Mutating a minibinder against an N-acetyltransferase

The target is an N-acetyltransferase from Eubacteriales.

Target sequence: MYEHIRIETERLVIGNFTNADIIQLHMIMNNEAIMKYVPFAKERTLEECQELMKRILNRYKESTISNFKGFLLLVVAKDNNECVGFVGLFPLTYDTTENELFYGLFEEHYGKGYATEIGKAIIEYGFKNMNINKIVATVNKDNEVSKRVLDKMGMCFEYEIEDEEDSSYDGELMYSIKSIG

Starting binder sequence: MSYMTRKAVRNLRQGVKYARKNFPEEVADEVEALYLDNMERLDPYSVNAFDDAMDYTDKIVEVLRAAQ

Predicted complex (target, then binder):
Amino acid sequence: MYEHIRIETERLVIGNFTNADIIQLHMIMNNEAIMKYVPFAKERTLEECQELMKRILNRYKESTISNFKGFLLLVVAKDNNECVGFVGLFPLTYDTTENELFYGLFEEHYGKGYATEIGKAIIEYGFKNMNINKIVATVNKDNEVSKRVLDKMGMCFEYEIEDEEDSSYDGELMYSIKSIG
Amino acid sequence: MSYMTRKAVRNLRQGVKYARKNFPEEVADEVEALYLDNMERLDPYSVNAFDDAMDYTDKIVEVLRAAQ
Repeated sequence: MYEHIRIETERLVIGNFTNADIIQLHMIMNNEAIMKYVPFAKERTLEECQELMKRILNRYKESTISNFKGFLLLVVAKDNNECVGFVGLFPLTYDTTENELFYGLFEEHYGKGYATEIGKAIIEYGFKNMNINKIVATVNKDNEVSKRVLDKMGMCFEYEIEDEEDSSYDGELMYSIKSIG
Repeated sequence: MSYMTRKAVRNLRQGVKYARKNFPEEVADEVEALYLDNMERLDPYSVNAFDDAMDYTDKIVEVLRAAQ
């Protein structure tokens, strides 16, 4: 029952995508800066984004506190209603109280502390509202800006990922934060 | 296949390892069958590959929760 999410921060509103946001979704999924660090797929047509929107909205409806199926949320700046980007949480198969955090911002919104603000807000929401005990994120070891952002969210380095079956994980670091209770 | 799809596929593989370590063999076999079904049907060039793998994540989680 995650159809009515509204998380306010100092400068941002984080909430559900709706069908009215199809253009913003299309912009996000085809943005070079976002896809450089959070690549989901090749460029999407508008029709492909409409199909994606249906899946996004269905996950809001189908998810429950005891069976969270993940979500993507839209991030909007309060003062001008501009789309800043997106944030998501997705469950891990080996512990249903653990989720992976993903986010992406349009390049014109870099350098304002927005990524940290988004991450702190989602972590707090996850721990207080969603019965989530641990949130993880990955970052390439060479991405100093993103490592700093994760540190500022209160996340700590946990280990370097080693995956003998997928060399694309070379240099990927796992960061995590646990709920105090 | 995109990096995000690779992350979702890895999550499925980690689910199989977890099931083998912590659950009866019959449960682990069911989880592995779901993982292998995803890999058989996976189209690495599809824009939907990540979301399709996430559907299998849901199925694996459901199996593991039912077995607890």

Every structure and outcome here comes from computation, and no affinity has been measured.

Engineered together into the starting binder, the K17R and N48V mutations are predicted to tighten binding greatly. In the first helix, K17 has no steady partner, whereas R17 forms a salt bridge with target D163. Loop residue N48 only grazes target R44 and R55, while V48 packs against target E51, L52 and R55, whose carbon-rich portions plausibly suit a nonpolar neighbor. The pose also shifts, and neither mutation can be credited alone. This mutant becomes the template, the best design so far, on which further mutations are made.

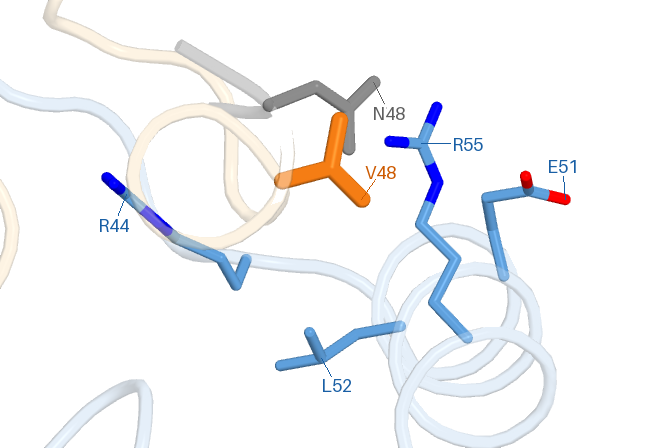
N48V near target R44, E51, L52 and R55, with the old side chain gray, the new one orange and target residues blue. Each close-up shows one of several predicted models, with close polar atoms joined by dashes; the description keeps to bonds found in a majority of the models.

It seems that Q14P, when placed in the template, is highly unfavorable to predicted binding. Q14 makes little contact, just brushing target T93, yet the mutant cannot be placed reliably on the target. Proline lacks a backbone amide hydrogen and probably disrupts the first helix. The template keeps Q14.

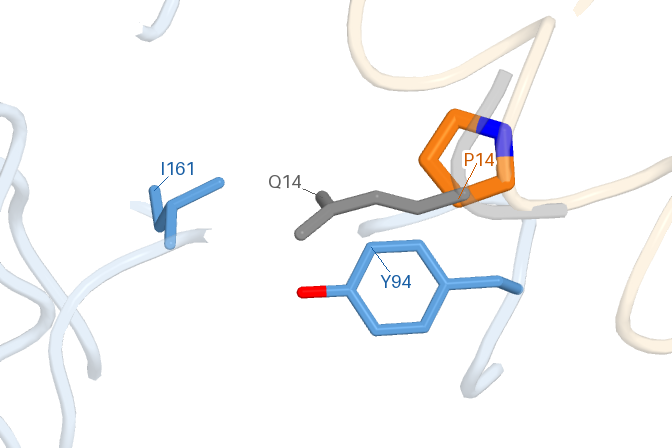
Q14P with target Y94 and I161.

On the matter of R6M with S46E, predicted binding suffers badly. R6 in the first helix lies against target Y169, and loop residue S46 skims target R44. The mutant has no dependable pose. Removing a positive charge and adding a negative one may be costly against a target with many acidic residues, but the two effects cannot be separated. Both mutations are dropped.

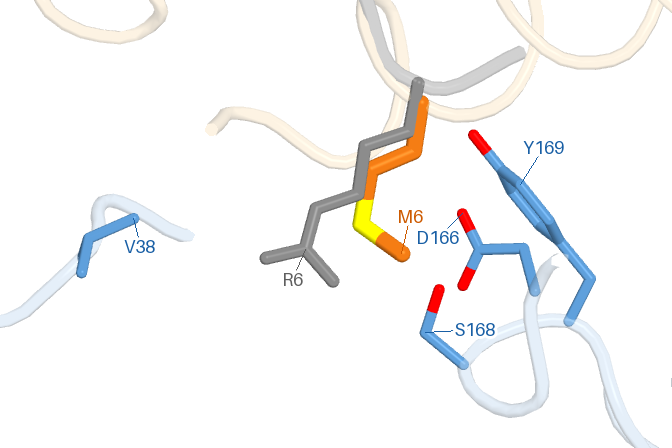
R6M with target V38, D166, S168 and Y169.

Engineered into the template, the L12I mutation sharply loosens modelled binding. L12 hardly reaches target T93, so lost contact does little to explain why the pose becomes uncertain. Isoleucine branches close to the backbone and may fit the first helix or the binder's core less well. L12 stays.

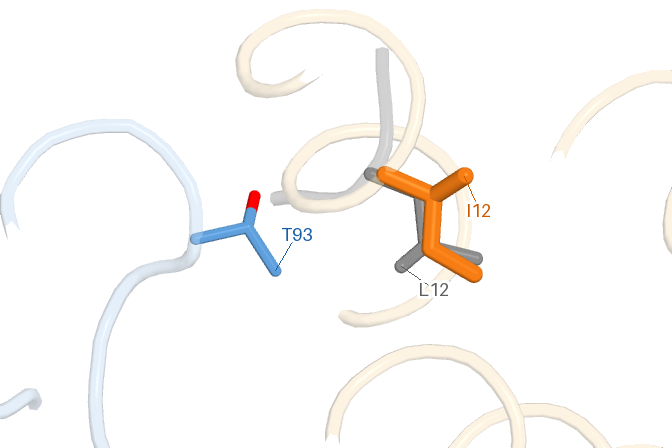
L12I with target T93.

It seems that S2I and S46M, placed together in the template, are very unfavorable to computed binding. Both loop serines become larger and hydrophobic: S2 rests on target M35, and S46 lies at the fringe of target R44. No convincing pose emerges. Position 46 has now changed in two poor mutants, but never alone, so its role is unresolved. Both serines remain.

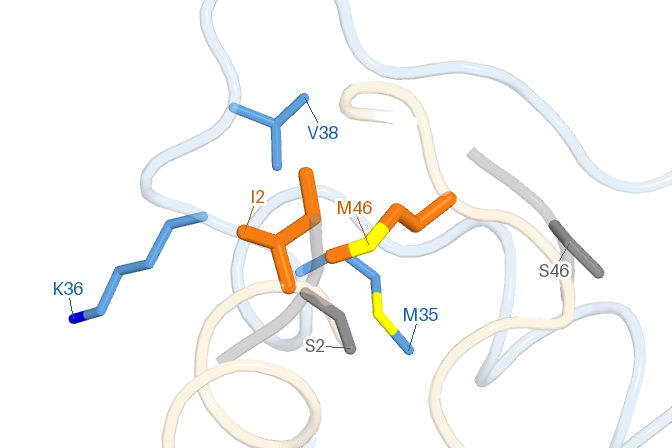
S2I and S46M, shown with target M35, K36 and V38.

On the matter of Y45N, predicted binding improves. In the binder's loop, Y45 packs against target V38 and A41 and hydrogen-bonds through its backbone to target R44. N45 keeps only that bond. Elsewhere, binder D55 gains a salt bridge to target R55, while binder K7 loses one to target E100 and binder N11 loses a bond to target P91. These trades do not clearly explain the gain, though the smaller residue may let the loop settle more comfortably. This mutant is the new template.

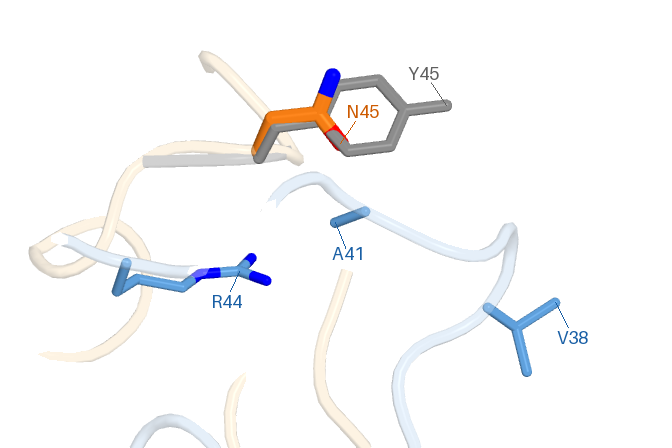
Y45N with target V38, A41 and R44.

Engineered into the template, the L64A mutation is expected to weaken binding severely. L64, in the third helix, has only marginal contact with target T93, but the mutant finds no reliable pose. The leucine may support the binder's own helix packing, where alanine would leave a gap. L64 is retained.

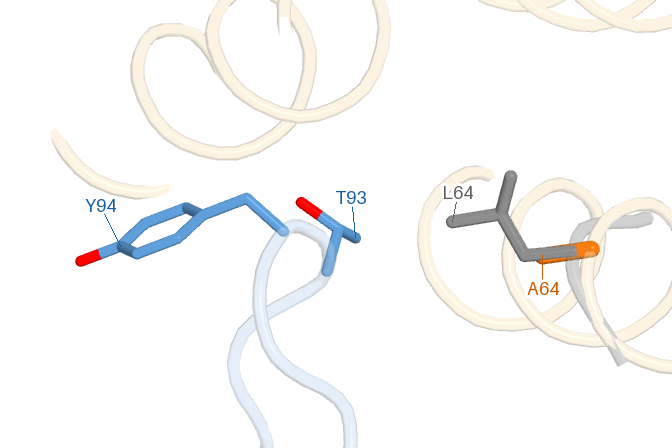
L64A with target T93 and Y94.

It seems that N11S, when placed in the template, is strongly unfavorable to predicted binding. N11, in the first helix, packs against target L92 and T93 and hydrogen-bonds to both the backbone and side chain of T93. Serine still bonds to T93 but loses the packing and the bond from its own backbone. Asparagine's size, as well as its polarity, appears to matter. The template is unchanged.

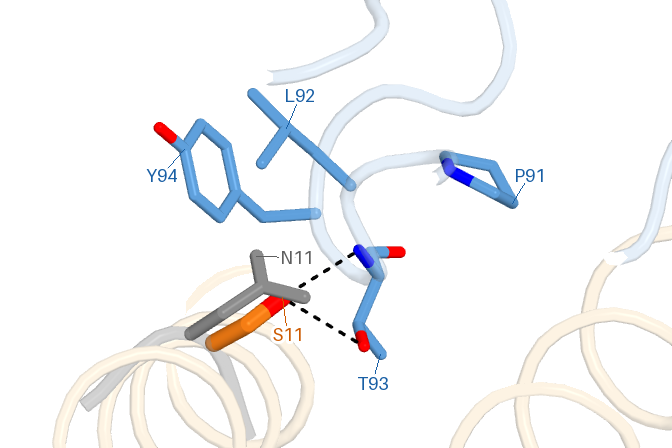
N11S with target P91, L92, T93 and Y94.

On the matter of R10L, modelled binding suffers greatly. Arginine and leucine both pack against target I161 and Y169 from the first helix, so the local contacts do not explain the drop. The lost charge may matter, since R10 pairs with target D163 in the starting design. The template keeps R10.

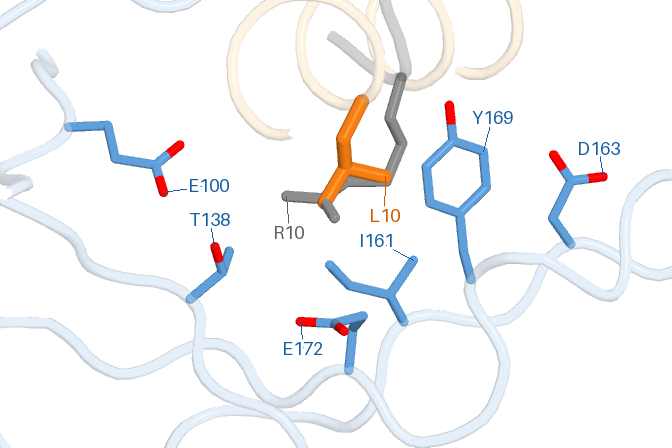
R10L with target E100, T138, I161, D163, Y169 and E172.

Engineered into the template, the Y3R mutation loosens predicted binding considerably. Y3, at the start of the first helix, packs against target K36 and E172, hydrogen-bonds to E172 and makes a backbone bond with target M35. R3 instead touches target Y37, bonds to T138 and forms a salt bridge with E172. Binder M1 and S2 also lose contacts, suggesting that the new charge pair cannot replace tyrosine's anchoring of the N-terminus. Y3 stays.

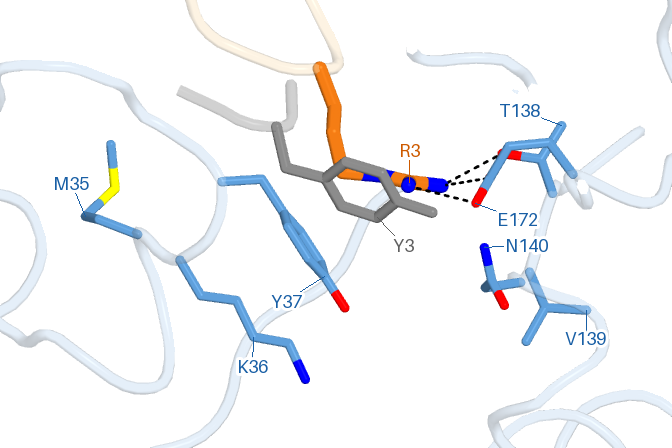
Y3R with target M35, K36, Y37, T138, V139, N140 and E172.

It seems that N11F with I60Y is deeply unfavorable to computed binding. N11 and the third helix's I60 both meet target T93, and with aromatic rings at both positions the pose is uncertain. Crowding and the loss of asparagine's hydrogen bonds are plausible causes, though neither mutation is isolated. Neither is kept.

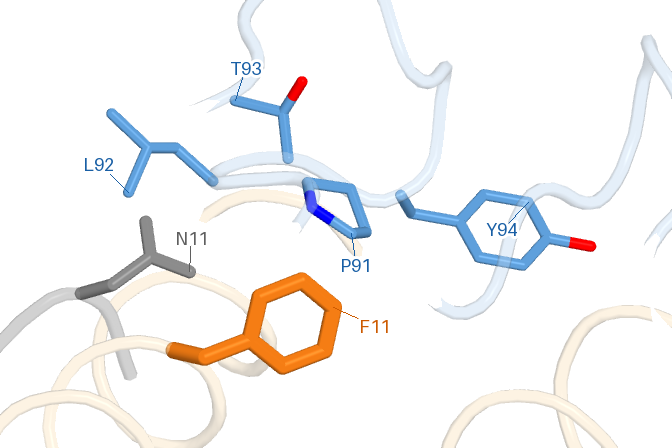
N11F with target P91, L92, T93 and Y94.

On the matter of G15N, predicted binding suffers steeply. G15 hydrogen-bonds through its backbone to target T93, and the mutant has no trustworthy pose. Having no side chain probably lets the first helix approach this target loop closely. The glycine remains.

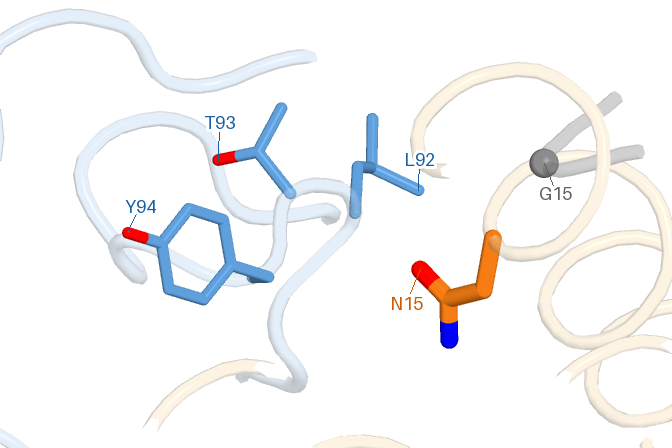
G15N with target L92, T93 and Y94.

Engineered into the template, the Y3F and R65A mutations are predicted to loosen binding drastically. Phenylalanine lacks the hydroxyl that Y3 offers target E172. Alanine removes the side chain with which R65, late in the third helix, bonds to target S66 and N67 and rests on T96. The pose becomes doubtful, and either loss could be responsible. Both mutations are discarded.

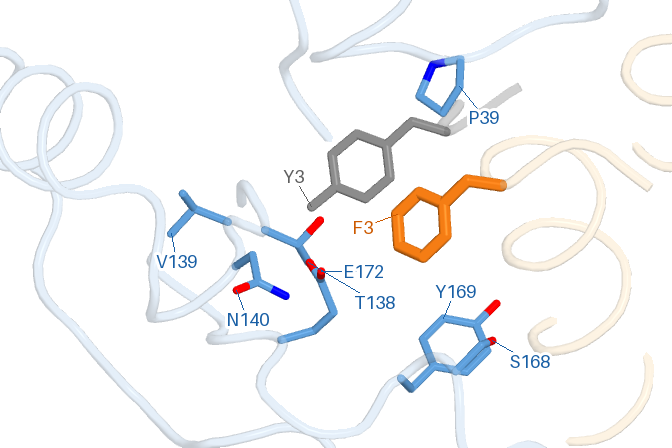
Y3F with target P39, T138, V139, N140, S168, Y169 and E172.

It seems that V47P and T57R, placed together in the template, are very unfavorable to modelled binding. Loop residue V47 packs against target M29, R44, E48 and L52, while proline keeps only R44 and E48. In the third helix, R57 trades threonine's contact with target T93 for target P91 and Y94. The pose shifts and N-terminal contacts are lost, perhaps from a stiffer loop, a bulkier residue 57 or both. The template stands.

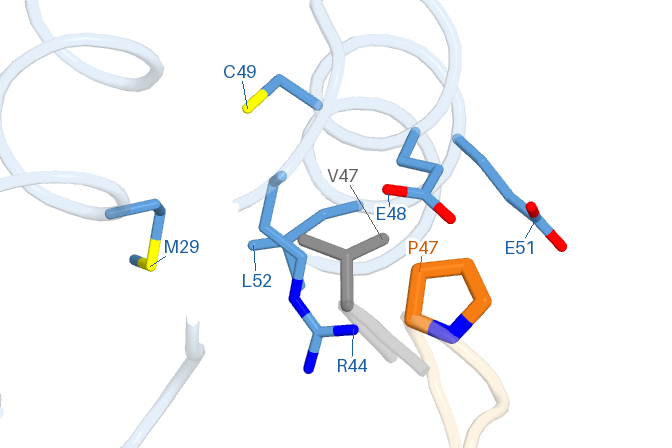
V47P with target M29, R44, E48, C49, E51 and L52.

On the matter of M4Q with N11R, predicted binding suffers heavily. M4, in the first helix, packs against target F86 and F102, an aromatic surface likely to prefer methionine over polar glutamine. Arginine may be too long for the place N11 occupies beside target L92 and T93. With no reliable pose and two changes, the cause stays open, and neither is carried forward.

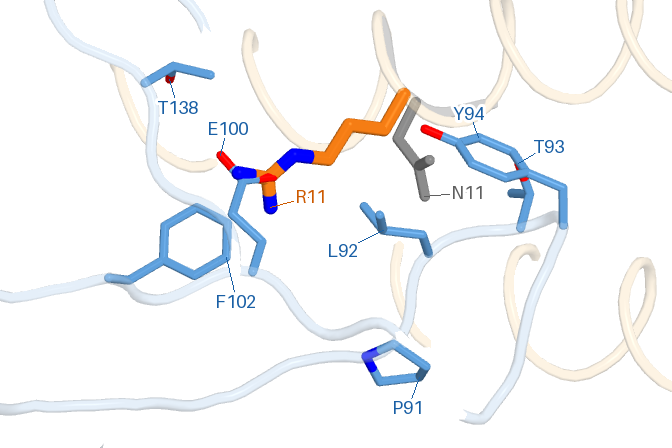
N11R overlaid on the template's pose, with target P91, L92, T93, Y94, E100, F102 and T138.

Engineered into the template, the D51F mutation tightens predicted binding. D51, in the third helix, forms salt bridges with target R55 and R59. F51 gives these up but packs against both arginines and reaches target L52, I56, L72 and F90. Covering this hydrophobic patch apparently outweighs the lost charge pairs, which are often worth little when exposed to water. This mutant becomes the template.

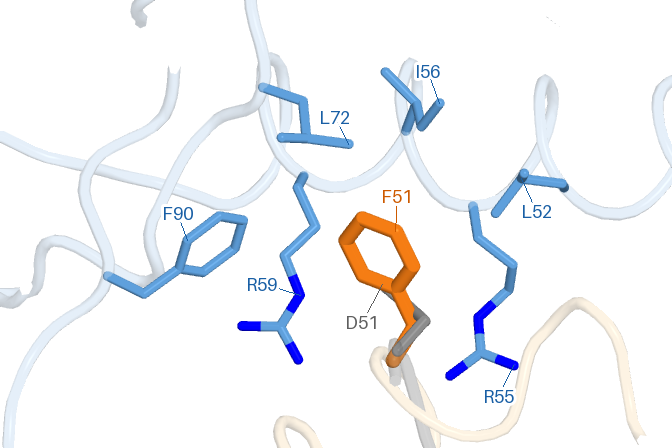
D51F with target L52, R55, I56, R59, L72 and F90.

It seems that D55L, when placed in the template, is inconsequential for predicted binding. One helical turn from F51, binder D55 forms salt bridges with target R55 and R59, which leucine only brushes. Those bridges appear dispensable, but leucine finds no hydrophobic patch to exploit. The template keeps D55.

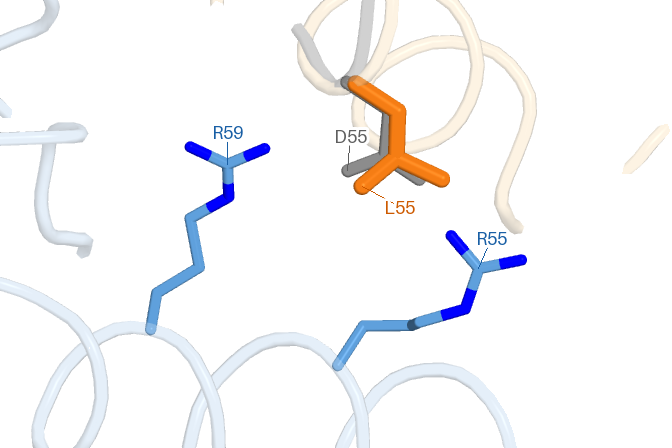
D55L with target R55 and R59.

On the matter of V47I, computed binding is essentially unaffected. In this template, V47 packs against target R44, E48 and L52, and isoleucine adds M29 and C49. The site seems to have room for another carbon without rewarding it, so V47 stays.

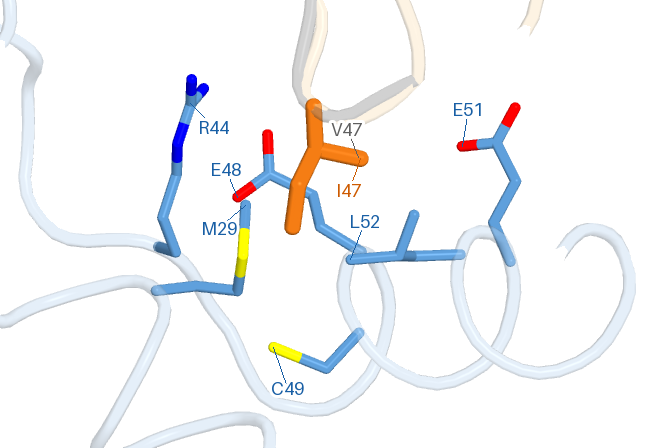
V47I with target M29, R44, E48, C49, E51 and L52.

The best design carries K17R, Y45N, N48V and D51F, and is predicted to bind far better than the starting binder. R17 has no steady target contact in its final model, so that mutation's contribution remains uncertain.

Final binder sequence: MSYMTRKAVRNLRQGVRYARKNFPEEVADEVEALYLDNMERLDPNSVVAFFDAMDYTDKIVEVLRAAQ

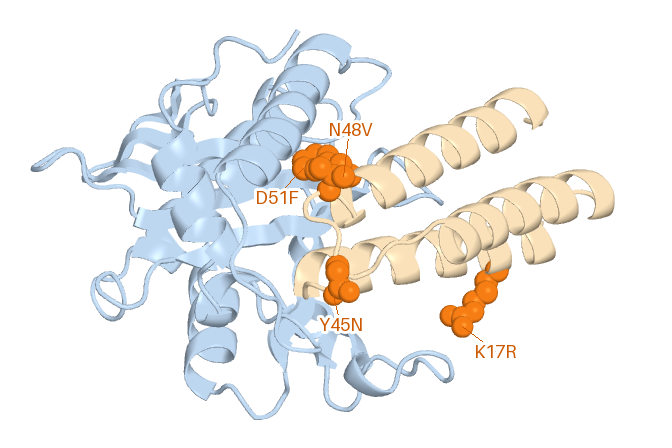
The final complex, with the target pale blue, the binder pale orange and side chains that differ from the start as orange spheres.

The predictions favor a binder that covers the target's hydrophobic surface around L52, I56, L72 and F90. Phenylalanine at binder position 51 has the clearest support, alongside valine at 48, valine or isoleucine at 47, and asparagine rather than tyrosine at 45. Position 55 accepts either aspartate or leucine.

In the first helix, they favor tyrosine at 3 against target E172, arginine at 10 near target D163 and Y169, and asparagine at 11 with glycine at 15 against target T93. Binder M4 on the target's phenylalanines, R6 beside target Y169 and R65 at target N67 also look worth keeping, although each was changed only in a double mutant. The predictions argue against added bulk beside target T93, proline within the first helix, and changes to binder L12 or L64, which may hold the fold together while scarcely touching the target.